# Design review of a minibinder against CheD

The target is the probable chemoreceptor glutamine deamidase CheD from Pseudomonadaceae.

Target sequence: MARVVEYFLQPGDVVFGGRQMRLCTVLGSCVALVFWHPQRLLGGMCHYMLPRQRSQGVGNLNGRYAADALALLLECIHRAGARPEQFEVSLFGGADMFPGIKRCNGIGIGQQNVDAARSLIQAHGLQCRVYHVGGRGHRHLVFDVSTGRLQLNHVNSLLKVFEAPKSHA

Starting binder sequence: NLSRAGRERAAELRRQMKHLAIAHNYDVELLQLRYEEGGPGGLTEAEFRRNRRQIDADYRAQDDALQRQLDAVLAQ

Backbone model:
């Protein structure tokens, strides 16, 4: 019997590994990026809370920021001897948890986080497979690295399951 | 004792309430960080307090709604 190792990601966490892993998180205004390699059954997830990197001159990456979180995932991919374009990418979260609050330029922090992810995905030549962002209410996300299966509960919605595309059938 | 369907519904409602609380805690952390940063584009103390009251009220309203649904299931 294969043993599943479950990881629950908090803001700033980045987790990457093999097929025994199940990665879970909850998202309000925060965003998760999910990477899955369908042939090698490698995958990872990050959970960032802020769109803009604030670190200067230290060199340490902080996964609470969108660019740093992606950089940490890319480092994991490189160490595994893979290339980022070999992964399917998915994007979740960025809900408008502050609907009665004006933000800079009228854009809420959830949307700012989504925009940051879209810009980073584009800048790195990545393609997003599953995209479930914005709206209102929190999300619970479960990612099974062994299958590429994504399960999503968005408040007041039925459970959504996203099966991996069948390039390897 | 509840039926199988009632037990499943109650379990789902409890999961939703747990996840709502977690999401709220993360958004409170975000708001606190923005306030502590200060400076141009930061929050004044009055803005922080107003925003905090709003997200706490939104949380309580959603939690109360879920609690009412859960109570109805448990009362049979």
């Amino acid at each position: 019997m294969a043993r599943v190792v479950e990881y629950f990601l908090q803001p700033g966490d980045v987790v990457f590994g093999g097929r025994q892993m199940r990665l879970c998180t909850v998202l309000g205004s925060c965003v998760a990026l999910v990477f899955w390699h369908p042939q090698r059954l490698l995958g990872g997830m990050c959970h960032y809370m802020l769109p803009r990197q604030r670190s200067q001159g230290v060199g340490n990456l902080n996964g609470r920021y969108a660019a740093d979180a992606l950089a940490l995932l890319l480092e994991c991919i490189h160490r595994a001897g893979a290339r980022p374009e070999q992964f399917e990418v998915s994007l979740f979260g960025g809900a408008d948890m502050f609907p009665g609050i004006k933000r800079c330029n009228g854009i809420g922090i959830g949307q700012q986080n989504v925009d940051a992810a879209r810009s980073l995905i584009q800048a790195h030549g990545l393609q997003c497979r599953v995209y479930h962002v914005g709206g209102r209410g929190h999300r619970h996300l479960v990612f099974d690295v062994s299958t590429g299966r994504l399960q999503l509960n968005h408040v007041n919605s039925l459970l959504k399951v996203f099966e991996a595309p069948k390039s390897h059938a | 004792n509840l039926s199988r369907a009632g037990r499943e519904r109650a379990a789902e409602l409890r999961r939703q309430m747990k996840h709502l609380a977690i999401a709220h805690n993360y958004d409170v952390e975000l708001l606190q960080l923005r306030y502590e940063e200060g400076g141009p584009g930061g929050l004044t103390e009055a803005e922080f307090r107003r925003n905090r009251r709003q997200i706490d009220a939104d949380y309580r309203a959603q939690d109360d709604a879920l609690q009412r649904q859960l109570d109805a299931v448990l009362a049979q």

All structures here are models, and every effect on binding is a computed estimate that no experiment has tested.

## The two helices and their connecting loop

The first mutant, H19→R/N51→R, was predicted to destabilize the complex greatly. In the starting binder, H19 on helix 1 had rested against target V26 and H140, and N51 on helix 2 against target I101. The mutant could not be placed reliably on CheD, so its contacts were unknown. Long, charged side chains may have suited these partly nonpolar sites poorly, but neither swap was tested alone. The starting design remained the template, the best design so far and the base for the next mutant.

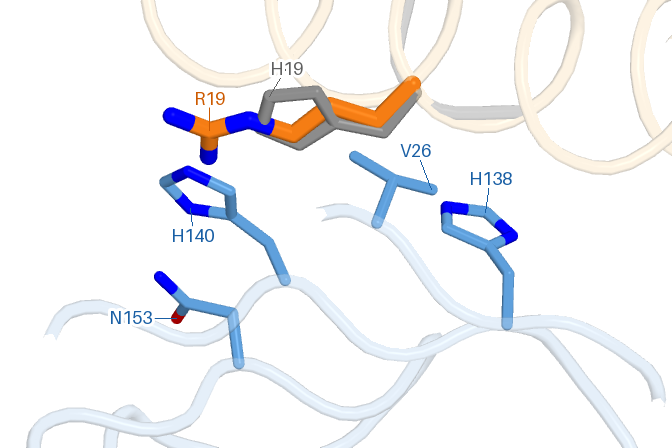
H19→R near target V26, H138 and H140, with the mutant laid onto the earlier pose (old side chain gray, new one orange, target residues blue). The close-ups each come from a single predicted structure, whose polar contacts are dashed; a bond that most other predictions lack is treated as absent in the text.

With G41→P, the modelled interaction stayed about the same. The loop glycine had no consistent partner, and proline only grazed target R54. Binder E37 and G38 gained backbone hydrogen bonds to that arginine without evident benefit, and the swap was not kept.

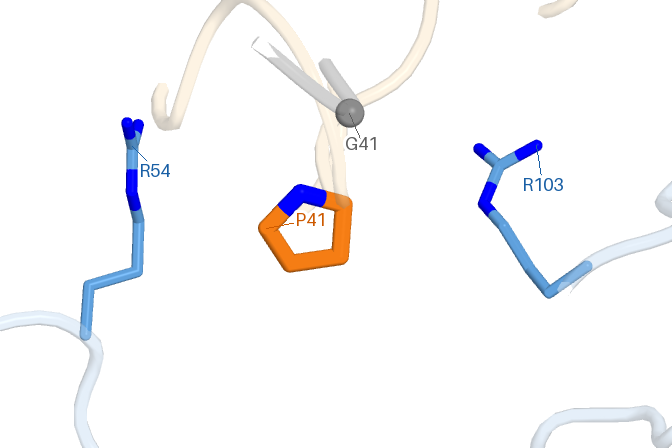
G41→P with target R54 and R103.

Q16→H/L20→Y left the predicted stability essentially unchanged. On helix 1, tyrosine lay against target H138 just as leucine had, while the new histidine kept a marginal contact with that residue and added another with target V155. The rings found no substantial new surface to cover, and the template stood.

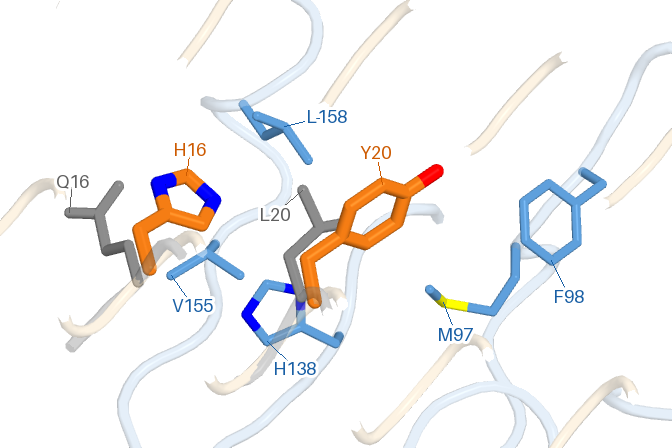
Q16→H/L20→Y near target M97, F98, H138 and V155.

## The middle of helix 1 and its neighbours

Y26→F/I55→L made the modelled interaction stronger. Binder Y26 had contacted target P11 and H47, and phenylalanine reached target F8 and Q10 as well. Removing the hydroxyl may have let the ring settle more fully into this pocket. On helix 2, leucine preserved the contact with target F98, and elsewhere binder E37 came against target R54. The two contributions could not be separated, and both swaps entered the template.

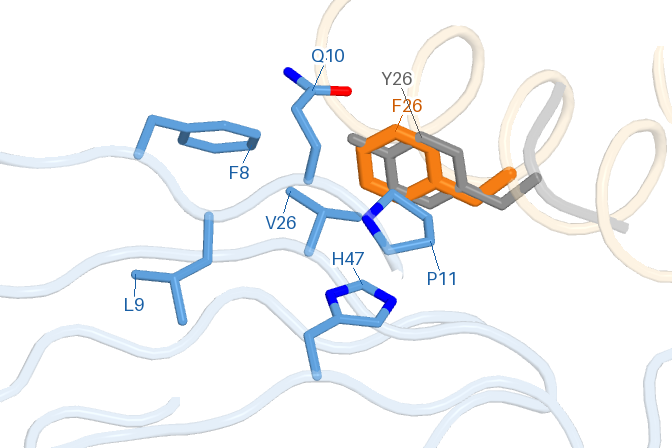
Y26→F among target F8, Q10, P11 and H47.

F26→L was predicted to destabilize the complex severely. Leucine retained target P11 but lost F8, Q10 and H47, and hydrogen bonds from binder D27 to target S29 and from binder E37 to target Y65 also disappeared. This single swap suggested that hydrophobicity alone was insufficient and that the pocket favored the reach and flat face of a ring. The template kept F26.

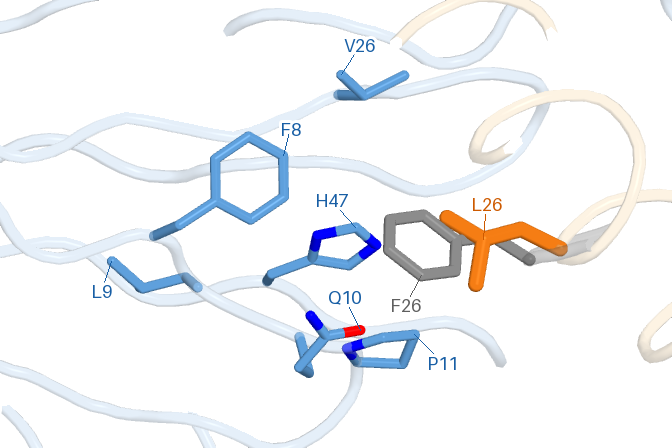
F26→L with target F8, Q10, P11 and H47.

The modelled interaction became much weaker with A23→M/L55→I. Binder A23 had sat against target H138, and methionine extended to target V26, L27 and G28 too. However, binder D27 lost its hydrogen bonds to target S29, and binder L20 parted from target H138. The restored isoleucine still met target F98. Crowding at position 23 was a plausible cause, although the reversal at 55 may have contributed. Both swaps were dropped.

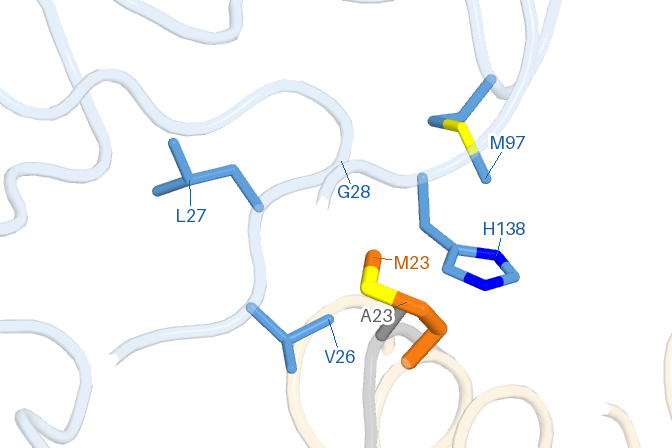
A23→M beside target V26, L27, G28 and H138.

L20→H had little effect on the predicted stability of the complex. Histidine leaned on target H138, as leucine and tyrosine had, suggesting that this position tolerated quite different side chains. Leucine stayed in the template.

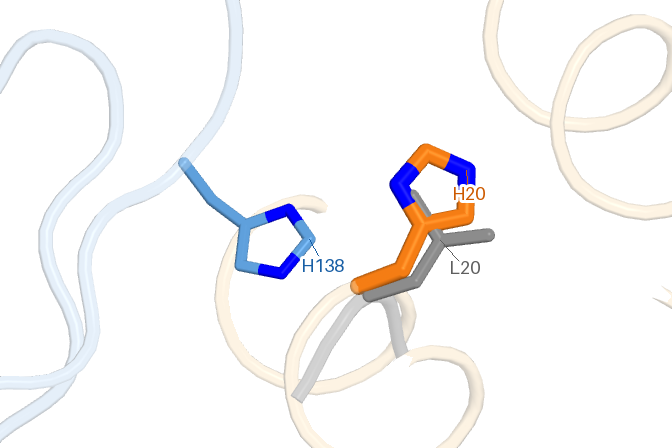
L20→H next to target H138.

For A23→T/G41→W, the prediction was a large destabilization. Tryptophan spread over target L50, P51 and I109, whereas glycine had only skimmed target R54 and R103. Threonine kept alanine's contact with target H138, but binder D27 lost a hydrogen bond to target S29. A branched side chain may have fitted poorly where the helix ran close to CheD, though a cost from tryptophan could not be excluded. Neither swap was retained.

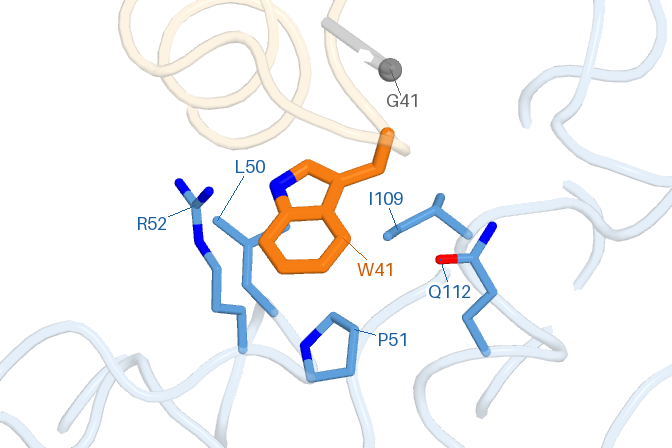
G41→W near target L50, P51 and I109, with the old binder laid onto the new pose.

## Helix 1 from the pocket to the loop

R34→I was predicted to stabilize the complex. Both side chains contacted target L50 and I109, but arginine had also brought a positive charge close to target R54 and R103. Isoleucine probably relieved that repulsion while preserving the nonpolar contact. Farther along the interface, binder H19 gained a hydrogen bond to target H140, and binder D27 switched its hydrogen bonding from target S29 to H138. I34 joined the template.

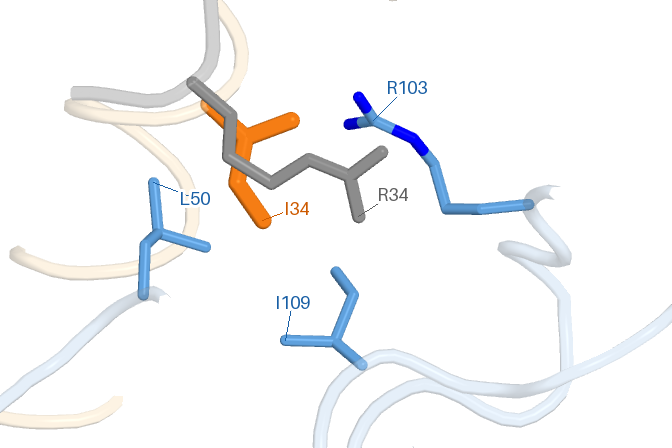
R34→I with target L50, R103 and I109.

After D27→E/P40→D, the modelled interaction was about as strong as before. The longer glutamate exchanged a hydrogen bond to target H138 for bonds to target S29 and contacts with G28, M97 and F98. Binder D40 made a backbone hydrogen bond to target R54, which proline had scarcely reached. Losses elsewhere, including the bond from binder H19 to target H140, may have offset these gains. The template did not change.

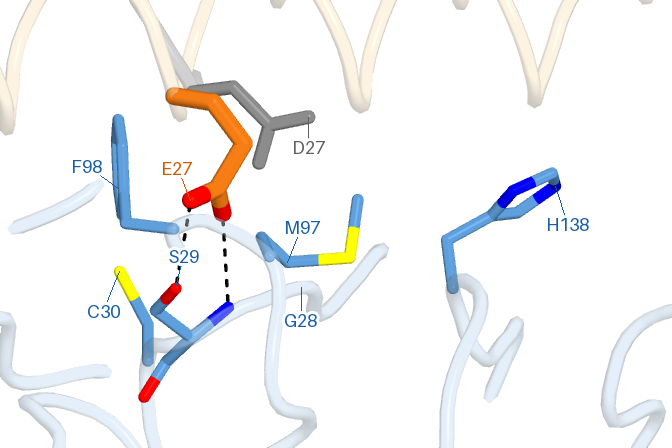
D27→E among target G28, S29, M97, F98 and H138.

F26→Q/P40→E weakened the modelled interaction. Glutamine hydrogen-bonded to target H47 and the backbone of target V26 and lay against P11 and C30, but gave up the ring's contacts with target F8 and Q10. Binder position 40 remained at the fringe of target R54. The polar bonds seemed an incomplete substitute for aromatic packing, though the second swap left the cause uncertain. The mutant was set aside.

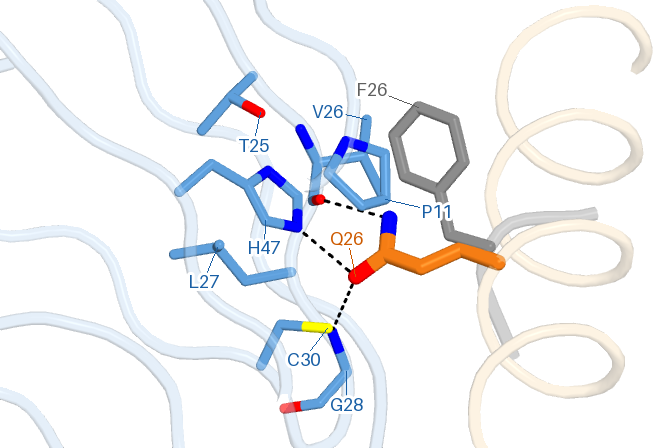
F26→Q with target P11, V26, C30 and H47.

D27→V/E37→D was predicted to leave the complex about equally stable. Valine replaced the hydrogen bond to target H138 with nonpolar contacts to target M97 and F98. At binder position 37, the shorter aspartate lost the hydrogen bond to target Y65 and only brushed that residue and R54. The swaps may have cancelled, or each may have mattered little, and neither was carried forward.

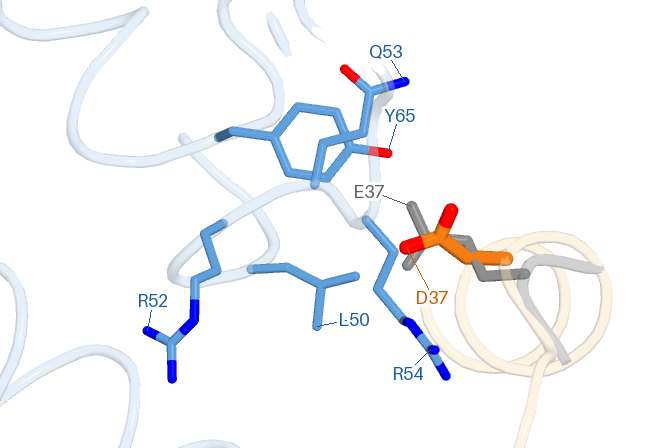
E37→D near target L50, R52, Q53, R54 and Y65.

The modelled interaction got weaker with L30→A. Leucine had spanned target S29, M49, L50 and F98, of which alanine reached only F98. Binder D27 moved its hydrogen bonding back from target H138 to S29, but the short side chain at 30 probably left a largely hydrophobic patch underfilled. L30 was retained.

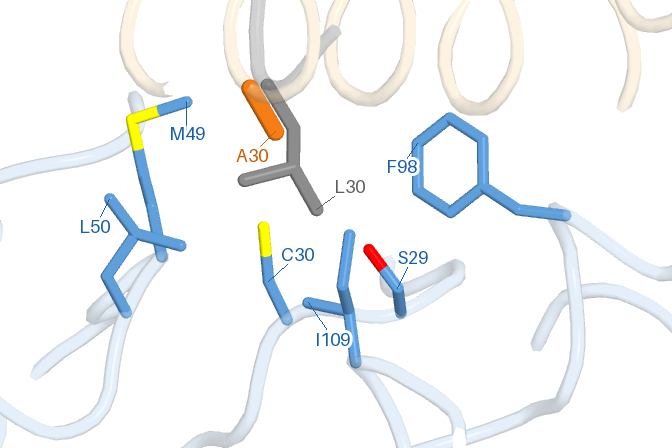
L30→A among target S29, M49, L50 and F98.

F26→P/E37→Y was predicted to destabilize the complex sharply. Proline kept only target P11 from the ring's pocket, and tyrosine lost glutamate's hold on target Y65 while hardly reaching R54. The binder shifted, and its H19 separated from target H140. Proline lacks the backbone NH that a helix uses for hydrogen bonding, so distortion may have added to the lost contacts at both sites. Both swaps were discarded.

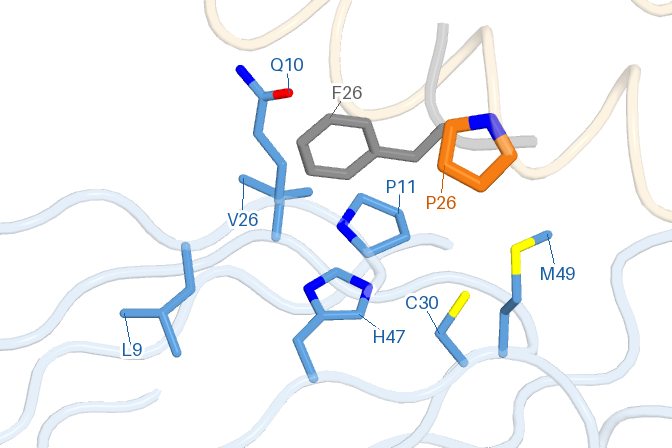
F26→P with target Q10, P11, V26 and H47.

## The loop and the surface around target L50 and R54

With D27→S/G41→Y, the modelled interaction grew stronger. Where glycine had merely grazed target R103, tyrosine covered target L50, P51 and I109 and hydrogen-bonded to the backbone of target R52. Serine rested on target F98 in place of aspartate's bond to target H138. Tyrosine's mix of ring packing and hydrogen bonding offered a plausible explanation, but removing the charge at 27 could also have helped. Both swaps went into the template.

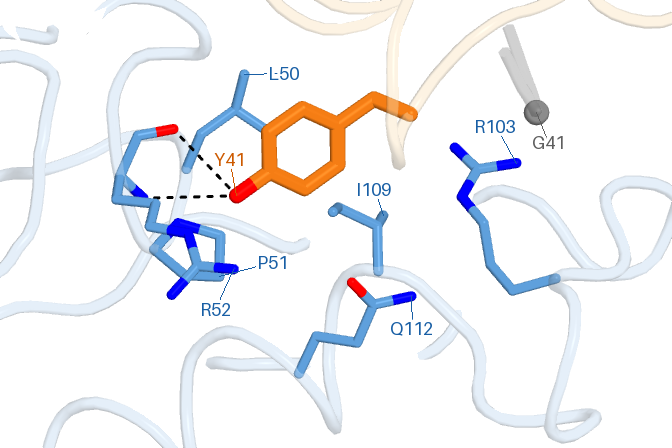
G41→Y near target L50, P51, R52 and I109, with the old binder laid onto the new pose.

G39→N made no appreciable difference to the modelled interaction. Glycine had lightly touched target R54, and asparagine found no lasting partner. Binder Y41 gained contacts with target I101, K102 and R103, while binder E37 lost hydrogen bonds to target Y65 and the R54 backbone. This looked like an even trade, and G39 stayed.

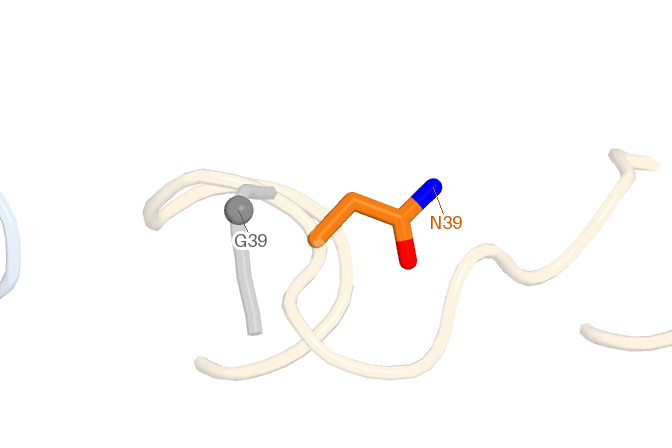
G39→N, with the old binder laid onto the new pose and no target residue near enough to draw.

I34→E/L43→E was predicted to destabilize the complex. Binder E34 formed a salt bridge with target R54, and E43 another with target R103. In exchange, the original side chains' contacts with target I109 and I101 were lost, and binder Y41 left target L50. Salt bridges to flexible arginines may not have repaid the lost packing and the cost of drawing charges out of water. The template kept both hydrophobic residues.

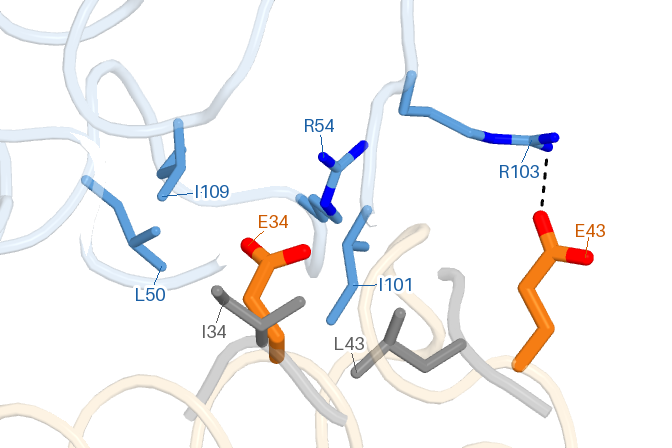
I34→E/L43→E with target L50, R54, I101, R103 and I109.

E37→F/L55→W gave a weaker modelled interaction. Phenylalanine lay against target L50, Q53 and R54 and kept a backbone hydrogen bond to R54, but lacked glutamate's bonds to target Y65 and the R54 backbone. Tryptophan added target M97 to leucine's contact with F98, while binder Y41 lost its bond to the backbone of target R52. The extra bulk may have cost more in polar contacts than it returned in packing. Neither swap was isolated, and neither was kept.

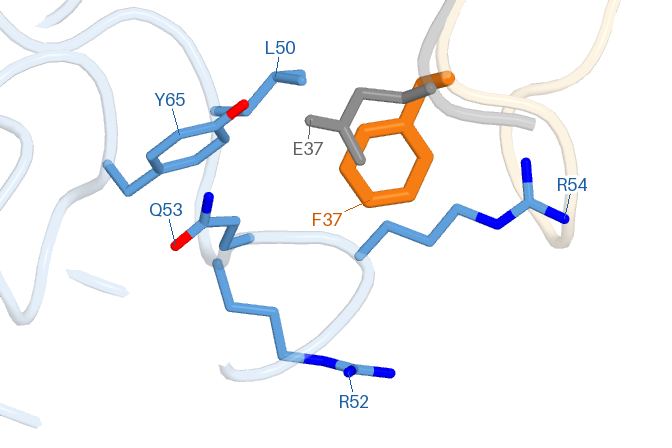
E37→F beside target L50, Q53, R54 and Y65.

## The whole interface

The best design overall carried Y26→F/D27→S/R34→I/G41→Y/I55→L. Its modelled interaction was much stronger than that of the starting binder, and its interface was predicted with confidence.

Final binder sequence: NLSRAGRERAAELRRQMKHLAIAHNFSVELLQLIYEEGGPYGLTEAEFRRNRRQLDADYRAQDDALQRQLDAVLAQ

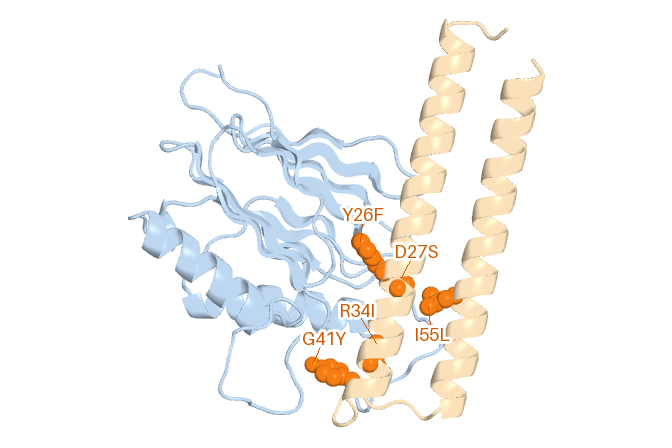
The final complex, with the target pale blue, the binder pale orange and the side chains that differ from the start as orange spheres.

The predictions favored a mostly nonpolar face on helix 1. Its clearest preference was phenylalanine at binder position 26, in the pocket formed by target F8, Q10, P11, V26 and H47. Leucine at 30 covered target M49, L50 and F98 better than alanine did, and isoleucine at 34 suited the surface by target I109 better than arginine. Binder H19, I22 and a small A23 completed this face against target V26, H140, F8 and H138.

Around the loop, the favored combination was glutamate at 37, bonded to target R54 and Y65, tyrosine at 41 over target L50, P51 and I109, and leucine at 43 against target I101. On helix 2, N51 and L55 met target I101 and F98. These preferences, like those for H19, A23 and S27, rested on paired swaps and were less certain. Binder positions 16, 20 and 39 appeared tolerant of the swaps tried.

The models argued against giving up the ring at 26, shortening 30 or placing a positive charge at 34. More tentatively, they disfavored enlarging 23, introducing arginines at 19 and 51, adding aromatic bulk at 37 and 55, and trading the hydrophobic contacts at 34 and 43 for salt bridges.